# A nanobody against a DUF2141 domain-containing protein

The surface this nanobody covers on its target, a DUF2141 domain-containing protein from Thalassotalea, is made largely of loops. They offer hydrophobic side chains and exposed backbone, with aromatic strand residues and polar helical positions completing the site.

Target sequence: MKIKLTIATTLLTLSANVFSHSLQLEIREVKSNQGKILAQLFKGESNYQANKPMMAQQSMAKEGTLILTFSNLENGEYAIRYFHDENSDNQLATNLIGIPTEGYGYSNNAKGNFGPAKYQDMKVSIVDSDVITHSTVIY

Starting nanobody: EVQLVESGGGLVQAGGSLRLSCVASGITSISKYMAWYRQPPGNERDWVATIIGSILKYADSVKGRFTVSRDNAKNTLYLQMNSLEPEDTATYYCWDHGRMIWGQGTLVTVSS

Folding the sequences together gives this model.
């Protein structure tokens, strides 16, 4: 009796373990529980300047301190801009004379000079670790 | 998709004038809070002028030479630049604060 040995070669694909990191944005001094916080994450200065976010997050607004987490990030430079959309219309509300009445802010608590913050003041670097950045809302 | 498109840049001799425009596409109106920034070659983007409704603000380096204005019927933001100097050479960007977006930029080169 001849036994035929069939060798089945199982191709085992090895998945490389890629470190993915998180960036937490701690948003401080949110004035109300109304509406939601909308935040956009940009990877690098050119994407920020081109209005090309890598991803977006939102959360129901909570008075006081709110944390948004962006996950699965590679090493690199990032920037976040956000606003408190109190009436959930996806736009920054203004009063009758055009001054914003909803809160907004940027990563690293960056501030603008009569306009948006500069990328260099907003940027956060991920280098093989999770990162926490903070921002106090500007009303 | 909403985009801001600047135009009116170019080459001009010192002492000359240019008028920049910023027109929004994909929307019916620009916001009441708009700004102009400029980025000189090899430098960071610097604030130039802001309009919030009827309130106008200018950087000290351009006050008296530059005027920001808007035409609501054309949904257009303007920057009138007079008495141009070589130091005004930069790419000029508009900013729509209500939408939190930048324009694409228009290059201004002032030759001596």
């Amino acid at each position: 009796m001849k036994i035929k040995l069939t060798i089945a070669t199982t191709l085992l694909t090895l998945s490389a373990n890629v470190f993915s990191h998180s960036l937490q944005l701690e948003i401080r001094e949110v004035k109300s529980n109304q509406g939601k916080i909308l935040a956009q994450l940009f990877k690098g200065e050119s994407n920020y300047q081109a209005n090309k976010p890598m991803m977006a997050q939102q959360s129901m607004a909570k008075e006081g301190t709110l944390i948004l987490t962006f996950s699965n990030l590679e090493n690199g430079e990032y920037a976040i801009r956000y606003f408190h959309d109190e009436n959930s219309d996806n736009q920054l509300a203004t009063n009758l004379i055009g001054i914003p009445t909803e809160g907004y802010g940027y990563s690293n608590n960056a501030k603008g000079n009569f306009g948006p913050a500069k990328y260099q003041d907003m940027k956060v670097s991920i280098v093989d670790s999770d990162v926490i950045t903070h921002s106090t809302v500007i009303y | 998709e909403v985009q801001l498109v600047e135009s009116g840049g170019g080459l001009v001799q010192a002492g000359g004038s240019l008028r920049l425009s910023c027109v929004a596409s994909g929307i019916t109106s620009i916001s009441k809070y708009m700004a102009w920034y400029r980025q000189p070659p090899g430098n960071e983007r610097d604030w130039v002028a802001t309009i919030i409704g009827s309130i106008l603000k200018y950087a000290d380096s351009v006050k008296g030479r530059f005027t920001v204005s808007r035409d609501n019927a054309k949904n257009t933001l303007y920057l009138q630049m007079n008495s141009l100097e070589p130091e005004d050479t930069a790419t000029y960007y508009c900013w729509d604060h209500g939408r939190m977006i930048w324009g694409q930029g228009t290059l201004v080169t002032v030759s001596s």

Numbering is sequential along each chain and follows no antibody scheme. On the target, the main landmarks are the loop from L92 to P100, the loop from N113 to K118, and strand residues R81, F83, Y104 and Y106.

Nothing here is measured: the structures are computed, and each outcome comes from comparing how the modelled interfaces score. Every step mutates the current lead, the best nanobody so far, beginning with the starting design.

## CDR1, CDR2 and the target's F114

Q: Binder Y33 rests against target P100 and F114, binder A35 grazes F114, and binder I52 lies against target G98 and I99. What happens with Y33S, A35S and I52F together?

A: The variant scores far below the starting design and cannot be placed on the target with confidence. Losing the ring at 33 or crowding position 52 could be responsible, but this step does not separate the mutations.

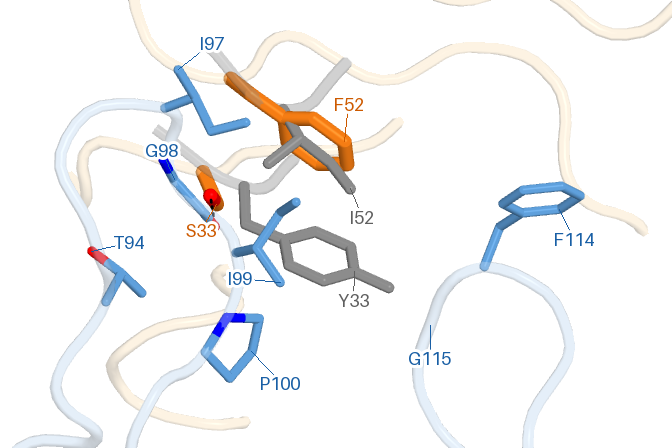
Y33S and I52F near target G98, I99, P100 and F114, with old side chains in gray, new ones in orange and target residues in blue. Here and below, any dashes link polar atoms that lie close in one sampled model; only those that persist from model to model count as bonds in the text.

Q: Binder T50 touches target F114 and hydrogen-bonds to its backbone. How does T50Q fare?

A: Predicted binding is reduced, and no reliable pose emerges. Glutamine can also form hydrogen bonds, but it probably reaches too far for a backbone partner that threonine meets at short range.

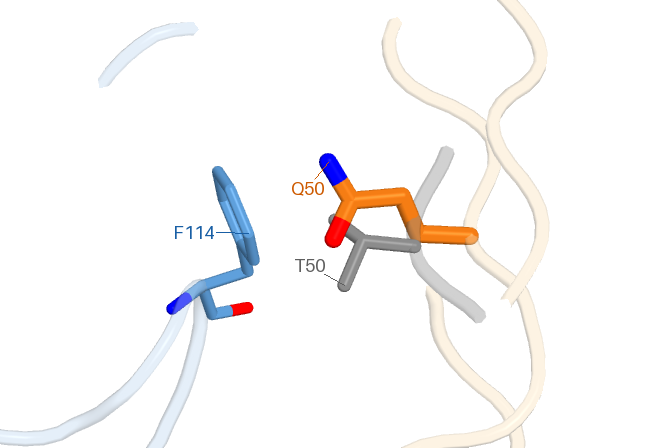
T50Q beside target F114.

Q: What does Y33F alone do, where the binder's tyrosine meets target P100 and F114?

A: Predicted binding is essentially unchanged, so the starting design remains the current lead. Phenylalanine keeps those contacts and also touches target G115, suggesting that the ring matters more here than the hydroxyl.

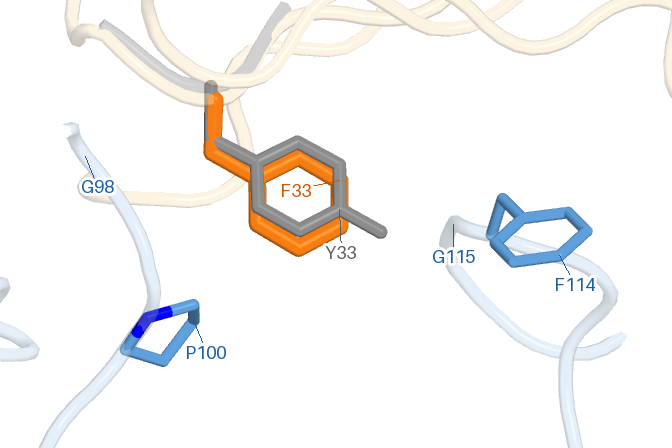
Y33F with target G98, P100, F114 and G115.

## Around the target's G115 and P116

Q: Binder A35 only brushes target F114, binder W95 sits against target P116, and binder R99 scarcely reaches target Q91. What comes of combining A35P, W95Y and R99K?

A: This design is predicted to bind better and becomes the current lead, carrying all three mutations forward. P35 now presses against target G115, Y95 keeps the P116 contact, and K99 has no consistent partner. Binder H97 also gains contact with G115, while binder Y37 loses it. A closer fit around this loop is a plausible explanation, though no single mutation can take the credit.

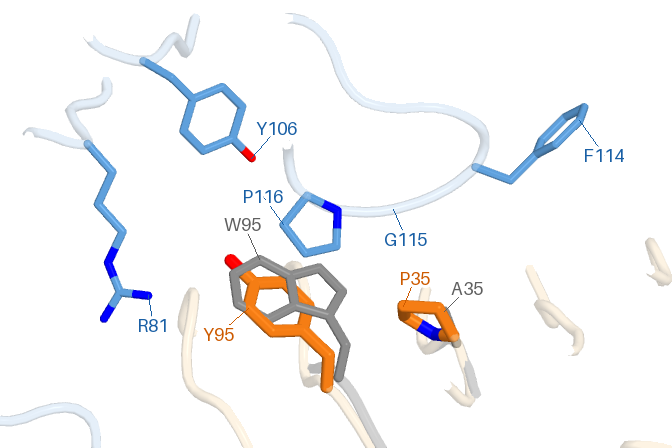
W95Y and A35P among target R81, Y106, F114, G115 and P116.

## Contacts along both target loops

Q: In the current lead, binder Y33 touches target G98, P100 and F114 and hydrogen-bonds to the G115 backbone. Binder T50 bonds to the F114 backbone, and binder G53 pairs backbone to backbone with target I97. How do Y33E, T50V and G53S affect the design?

A: Predicted binding falls sharply, and the pose becomes uncertain. Glutamate brings charge to a hydrophobic patch, valine lacks threonine's hydroxyl, and serine restricts a backbone that glycine left flexible. Any of these could contribute.

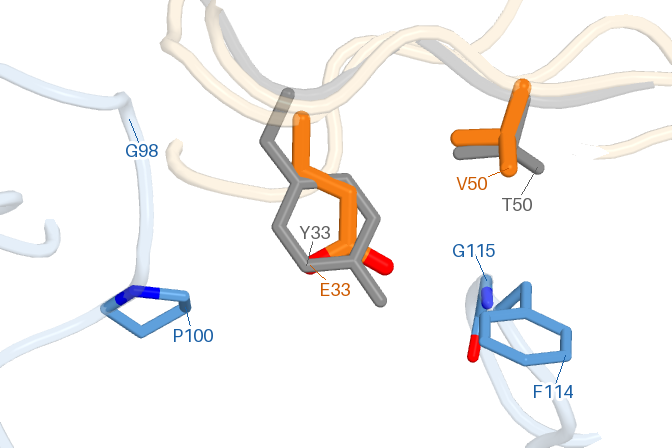
Y33E and T50V, with the variant laid onto the earlier design's pose, near target G98, P100, F114 and G115.

Q: The binder's G98, in CDR3, makes only glancing contact with target L92. What is the effect of G98Y?

A: It scores far below the current lead, with no dependable placement. The space beside the target loop may be unable to hold a long, rigid aromatic side chain.

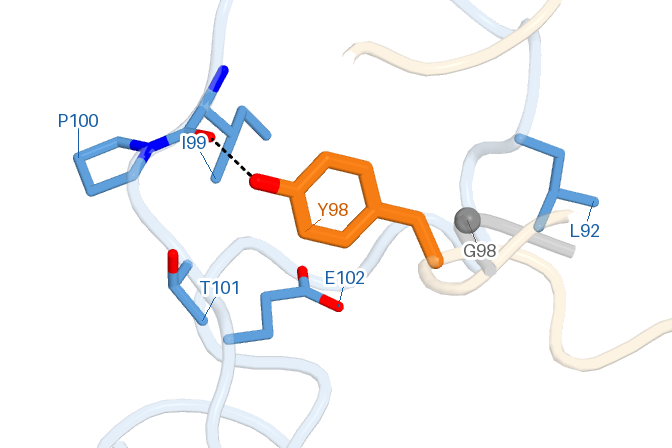
G98Y near target L92, I99, P100, T101 and E102.

Q: Binder T50 still has its contact with target F114 and its hydrogen bond to that residue's backbone. What about T50L?

A: The variant is predicted to bind much worse. Leucine touches F114 but cannot make the hydrogen bond. Binder P35 loses target G115, while binder Y37 gains a bond to the backbone of target N113. Taken with T50Q, this suggests that the position needs a side chain that is both short and polar.

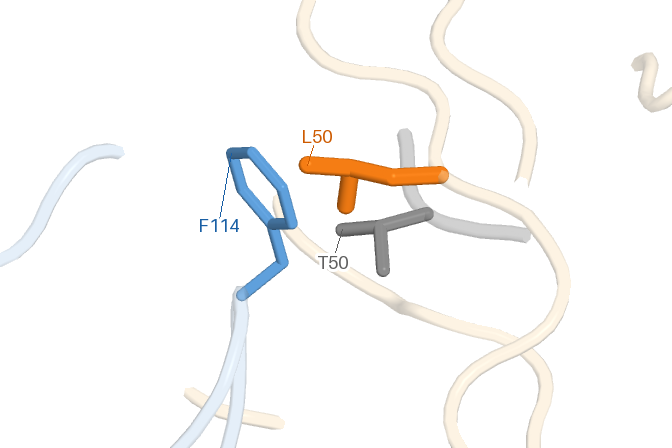
T50L next to target F114.

## CDR3 and the target's R81

Q: Binder I101 leans on target N51. Does I101L make a difference?

A: The two designs score about the same, and isoleucine stays. Leucine touches N51 too, so this contact seems indifferent to where the side chain branches.

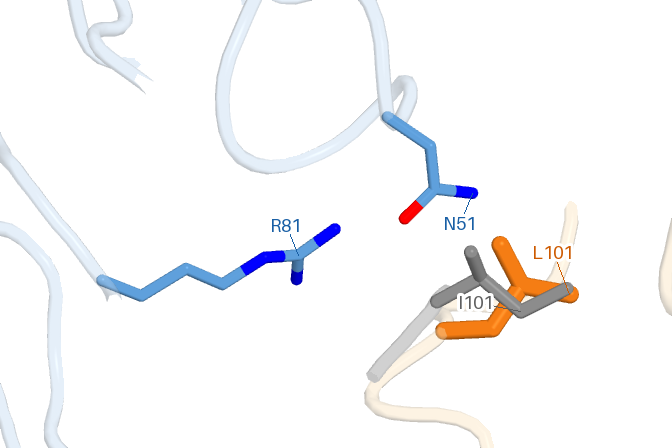
I101L with target N51 and R81.

Q: The ring of binder Y95 lies against target P116. What follows from Y95Q?

A: It is predicted to bind worse. Glutamine still reaches P116, but binder H97 loses its contact with target G115. Aromatic rings pair well with proline, and a flexible amide probably gives this region less support.

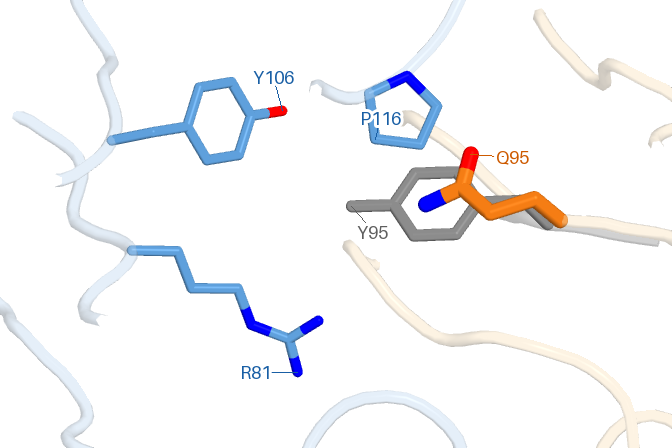
Y95Q near target R81, Y106 and P116.

Q: Binder K32 hydrogen-bonds to the backbone of target L96 and touches I97, while binder Y33 engages target G98, P100, F114 and G115. Binder M100 lies against target R81, F83 and Y106, with its backbone bonded to R81. How does the combination K32M, Y33W and M100Y fare?

A: Predicted binding is greatly reduced, and the modelled complex is unreliable. Methionine cannot replace lysine's hydrogen bond, and the larger rings at 33 and 100 may not fit, but their separate effects are unknown.

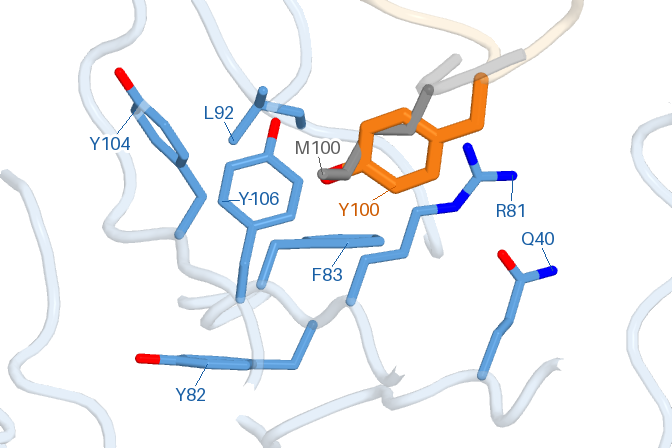
M100Y among target R81, F83, L92, Y104 and Y106.

Q: Binder P35 meets target G115, binder M100 meets target R81, F83 and Y106, and binder I101 meets target N51. What do P35Y, M100E and I101Y do together?

A: The result scores far below the current lead and has no convincing pose. Although glutamate could in principle pair with R81, it would also put a charge against aromatic rings. That cost, or crowding by either new tyrosine, may explain the drop.

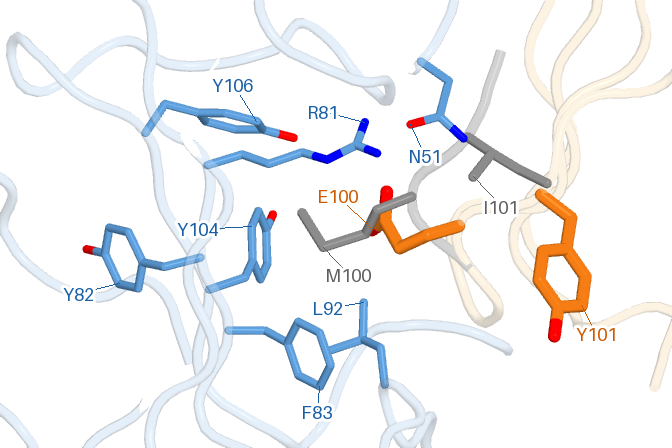
M100E and I101Y with target N51, R81, F83, Y104 and Y106.

## CDR2 and the target's I97 to I99

Q: Binder K32 engages target L96 and I97, binder I52 touches target I99, and binder K99 has no regular partner. What is the outcome of K32Y, I52A and K99H?

A: The design is predicted to bind far worse. Y32 touches target G98 but lacks the bond to L96, and neither A52 nor H99 holds a contact. The backbone bond between binder G53 and target I97 disappears, as does the contact between binder H97 and target G115. The mutations together appear to loosen the hold on the I97 loop.

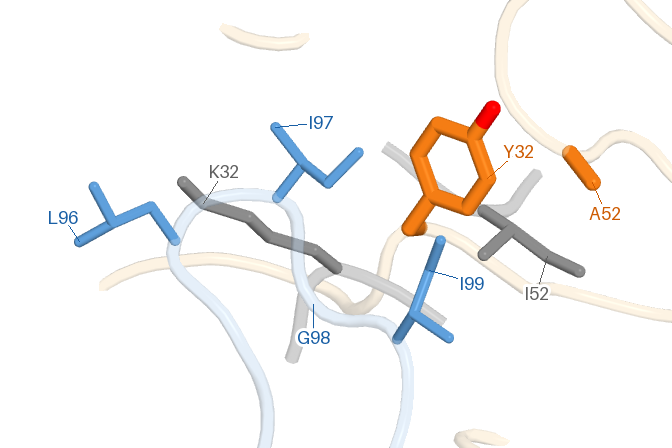
K32Y and I52A along target L96, I97, G98 and I99.

Q: With binder T50 bonded to target F114, binder I52 against target I99 and binder Y95 against target P116, what happens on making T50Y, I52M and Y95V?

A: Predicted binding drops steeply, leaving no trustworthy pose. Tyrosine at 50 is a reasonable suspect, given the results with glutamine and leucine, but the lost ring at 95 or the change at 52 could also matter.

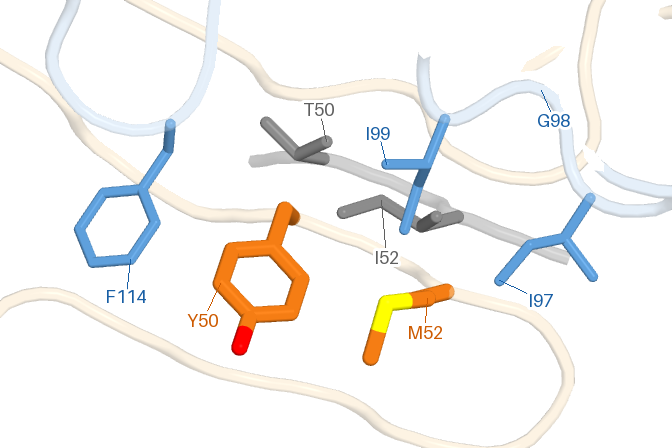
I52M and T50Y near target I97, G98, I99 and F114.

## Between the target's P100 and P116

Q: Binder H97 contacts target Y104 and G115. What does H97F bring?

A: Predicted binding is improved, and this variant becomes the current lead. Phenylalanine keeps those partners and adds target L92, P100 and P116. Its slightly larger, nonpolar ring probably suits the hydrophobic space between the two loops better than histidine does.

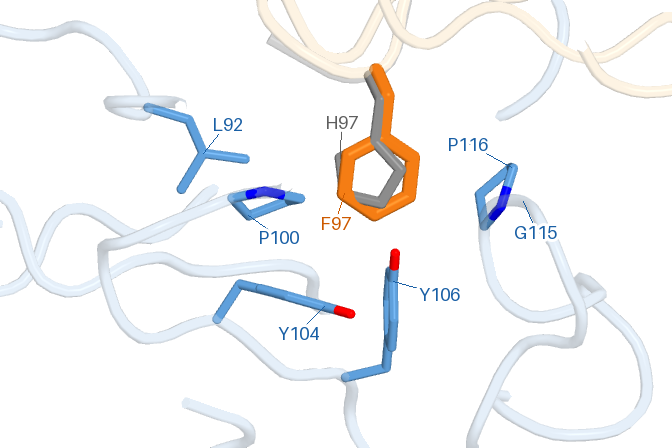
H97F among target L92, P100, Y104, G115 and P116.

Q: Binder Y33 now rests on target P100 and F114 and bonds to the G115 backbone. How does Y33T compare?

A: It scores far below the current lead. Threonine touches target G98 and bonds to its backbone, but the tyrosine's contacts are gone, and binder I52 loses target G98. Since phenylalanine is tolerated at 33 in the starting design, the likely cause is the missing ring, for which a new hydrogen bond does not compensate.

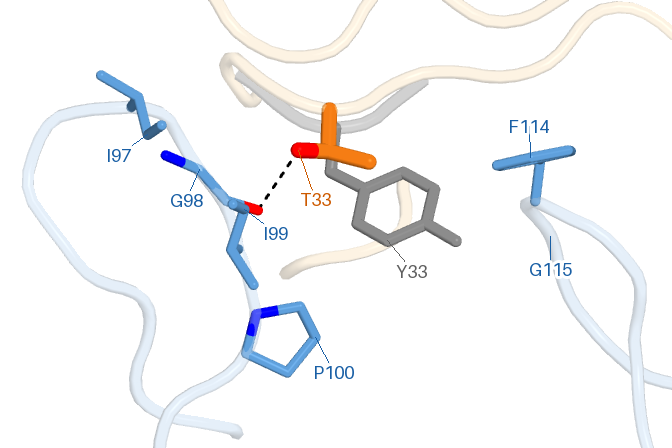
Y33T with target G98, P100, F114 and G115.

Q: The binder's G98 still only skims target L92. What is the effect of G98I?

A: The variant scores above the current lead and replaces it. Isoleucine nestles against target L92, T94 and P100. Binder D46 gains a salt bridge with target K118 and binder M100 reaches L92, though binder I52 loses target G98. The contrast with G98Y suggests room for a compact, branched hydrophobe, with the caveat that tyrosine is tested beside binder H97 and isoleucine beside F97.

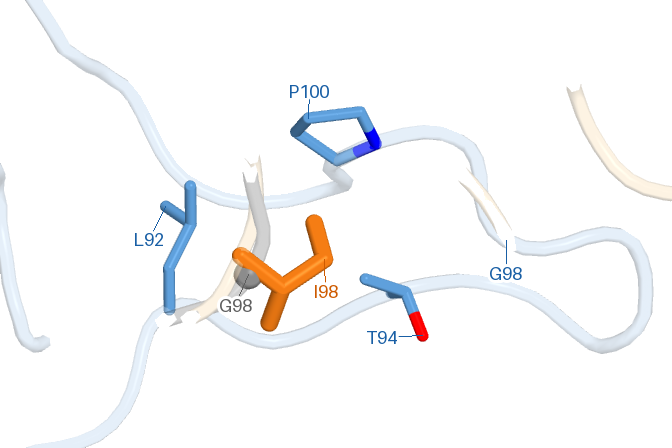
Binder mutation G98I beside target L92, T94, G98 and P100.

Q: Binder Y95 touches target P116 and now hydrogen-bonds to target R81. What happens when Y95W restores the starting residue?

A: Predicted binding is much reduced, and the nanobody has no well-defined placement, so tyrosine stays. Tryptophan fits in the starting design, which points to its changed surroundings. With P35, F97 and I98 in the binder there may be less room for it, and it also lacks tyrosine's hydroxyl for bonding to R81.

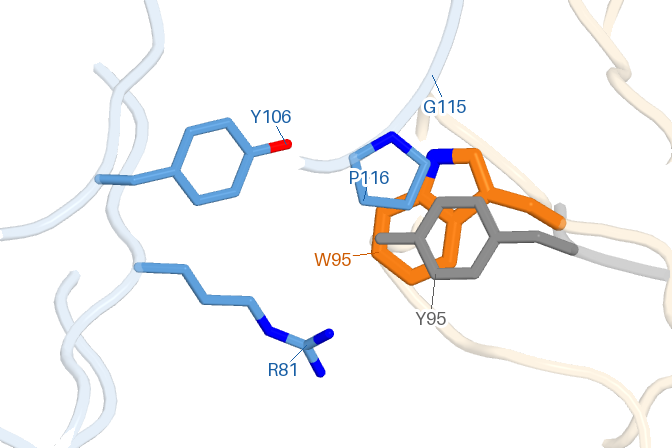
Y95W near target R81, Y106, G115 and P116.

## The interface as a whole

The best design carries A35P, W95Y, H97F, G98I and R99K. It is predicted to bind far better than the starting nanobody, and its interface is modelled with confidence.

Final nanobody: EVQLVESGGGLVQAGGSLRLSCVASGITSISKYMPWYRQPPGNERDWVATIIGSILKYADSVKGRFTVSRDNAKNTLYLQMNSLEPEDTATYYCYDFIKMIWGQGTLVTVSS

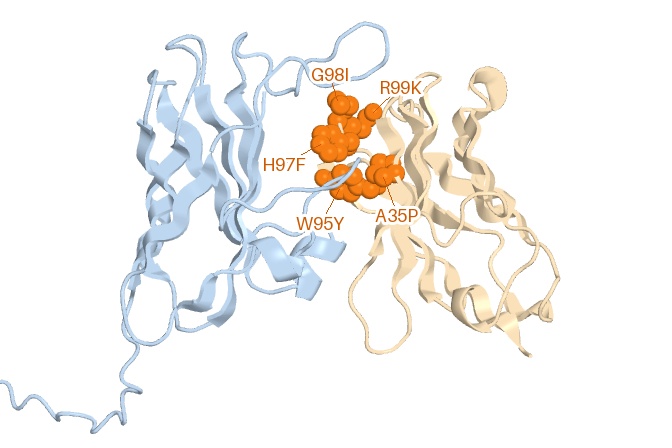
The final complex, with the target in pale blue, the binder in pale orange and side chains that differ from the start as orange spheres.

The predictions favor well-fitted hydrophobic side chains in the binder's CDR3: phenylalanine at 97, between target P100, Y104, G115 and P116, and isoleucine at 98, against target L92, T94 and P100. Each is supported by a single mutation. Tyrosine is preferred at binder 95, where it meets target P116 and R81. Binder P35 fits against target G115, though its own contribution is not isolated, and binder K99 has no evident contact role.

In CDR1 and CDR2, they favor tyrosine or phenylalanine at 33, spanning target P100 and F114, and threonine at 50, bonded to the F114 backbone. Binder K32, G53 and M100 also appear worth keeping for their bonds to target L96, I97 and R81, respectively, although they are changed only in combinations. At binder 101, isoleucine and leucine serve about equally.

The framework supplies further modelled contacts that no step tests. Binder W47 lies on target F114, binder Y37 and W102 meet target P116, binder R45 bonds to target Q49, and binder E44 and D46 form salt bridges with target K118.

The predictions argue against removing the ring at binder 33, lengthening the side chain at 50, placing tyrosine at 98, or using glutamine at 95. They also disfavor tryptophan at 95 once its neighbors have grown, so the size of each side chain is best judged together with those around it.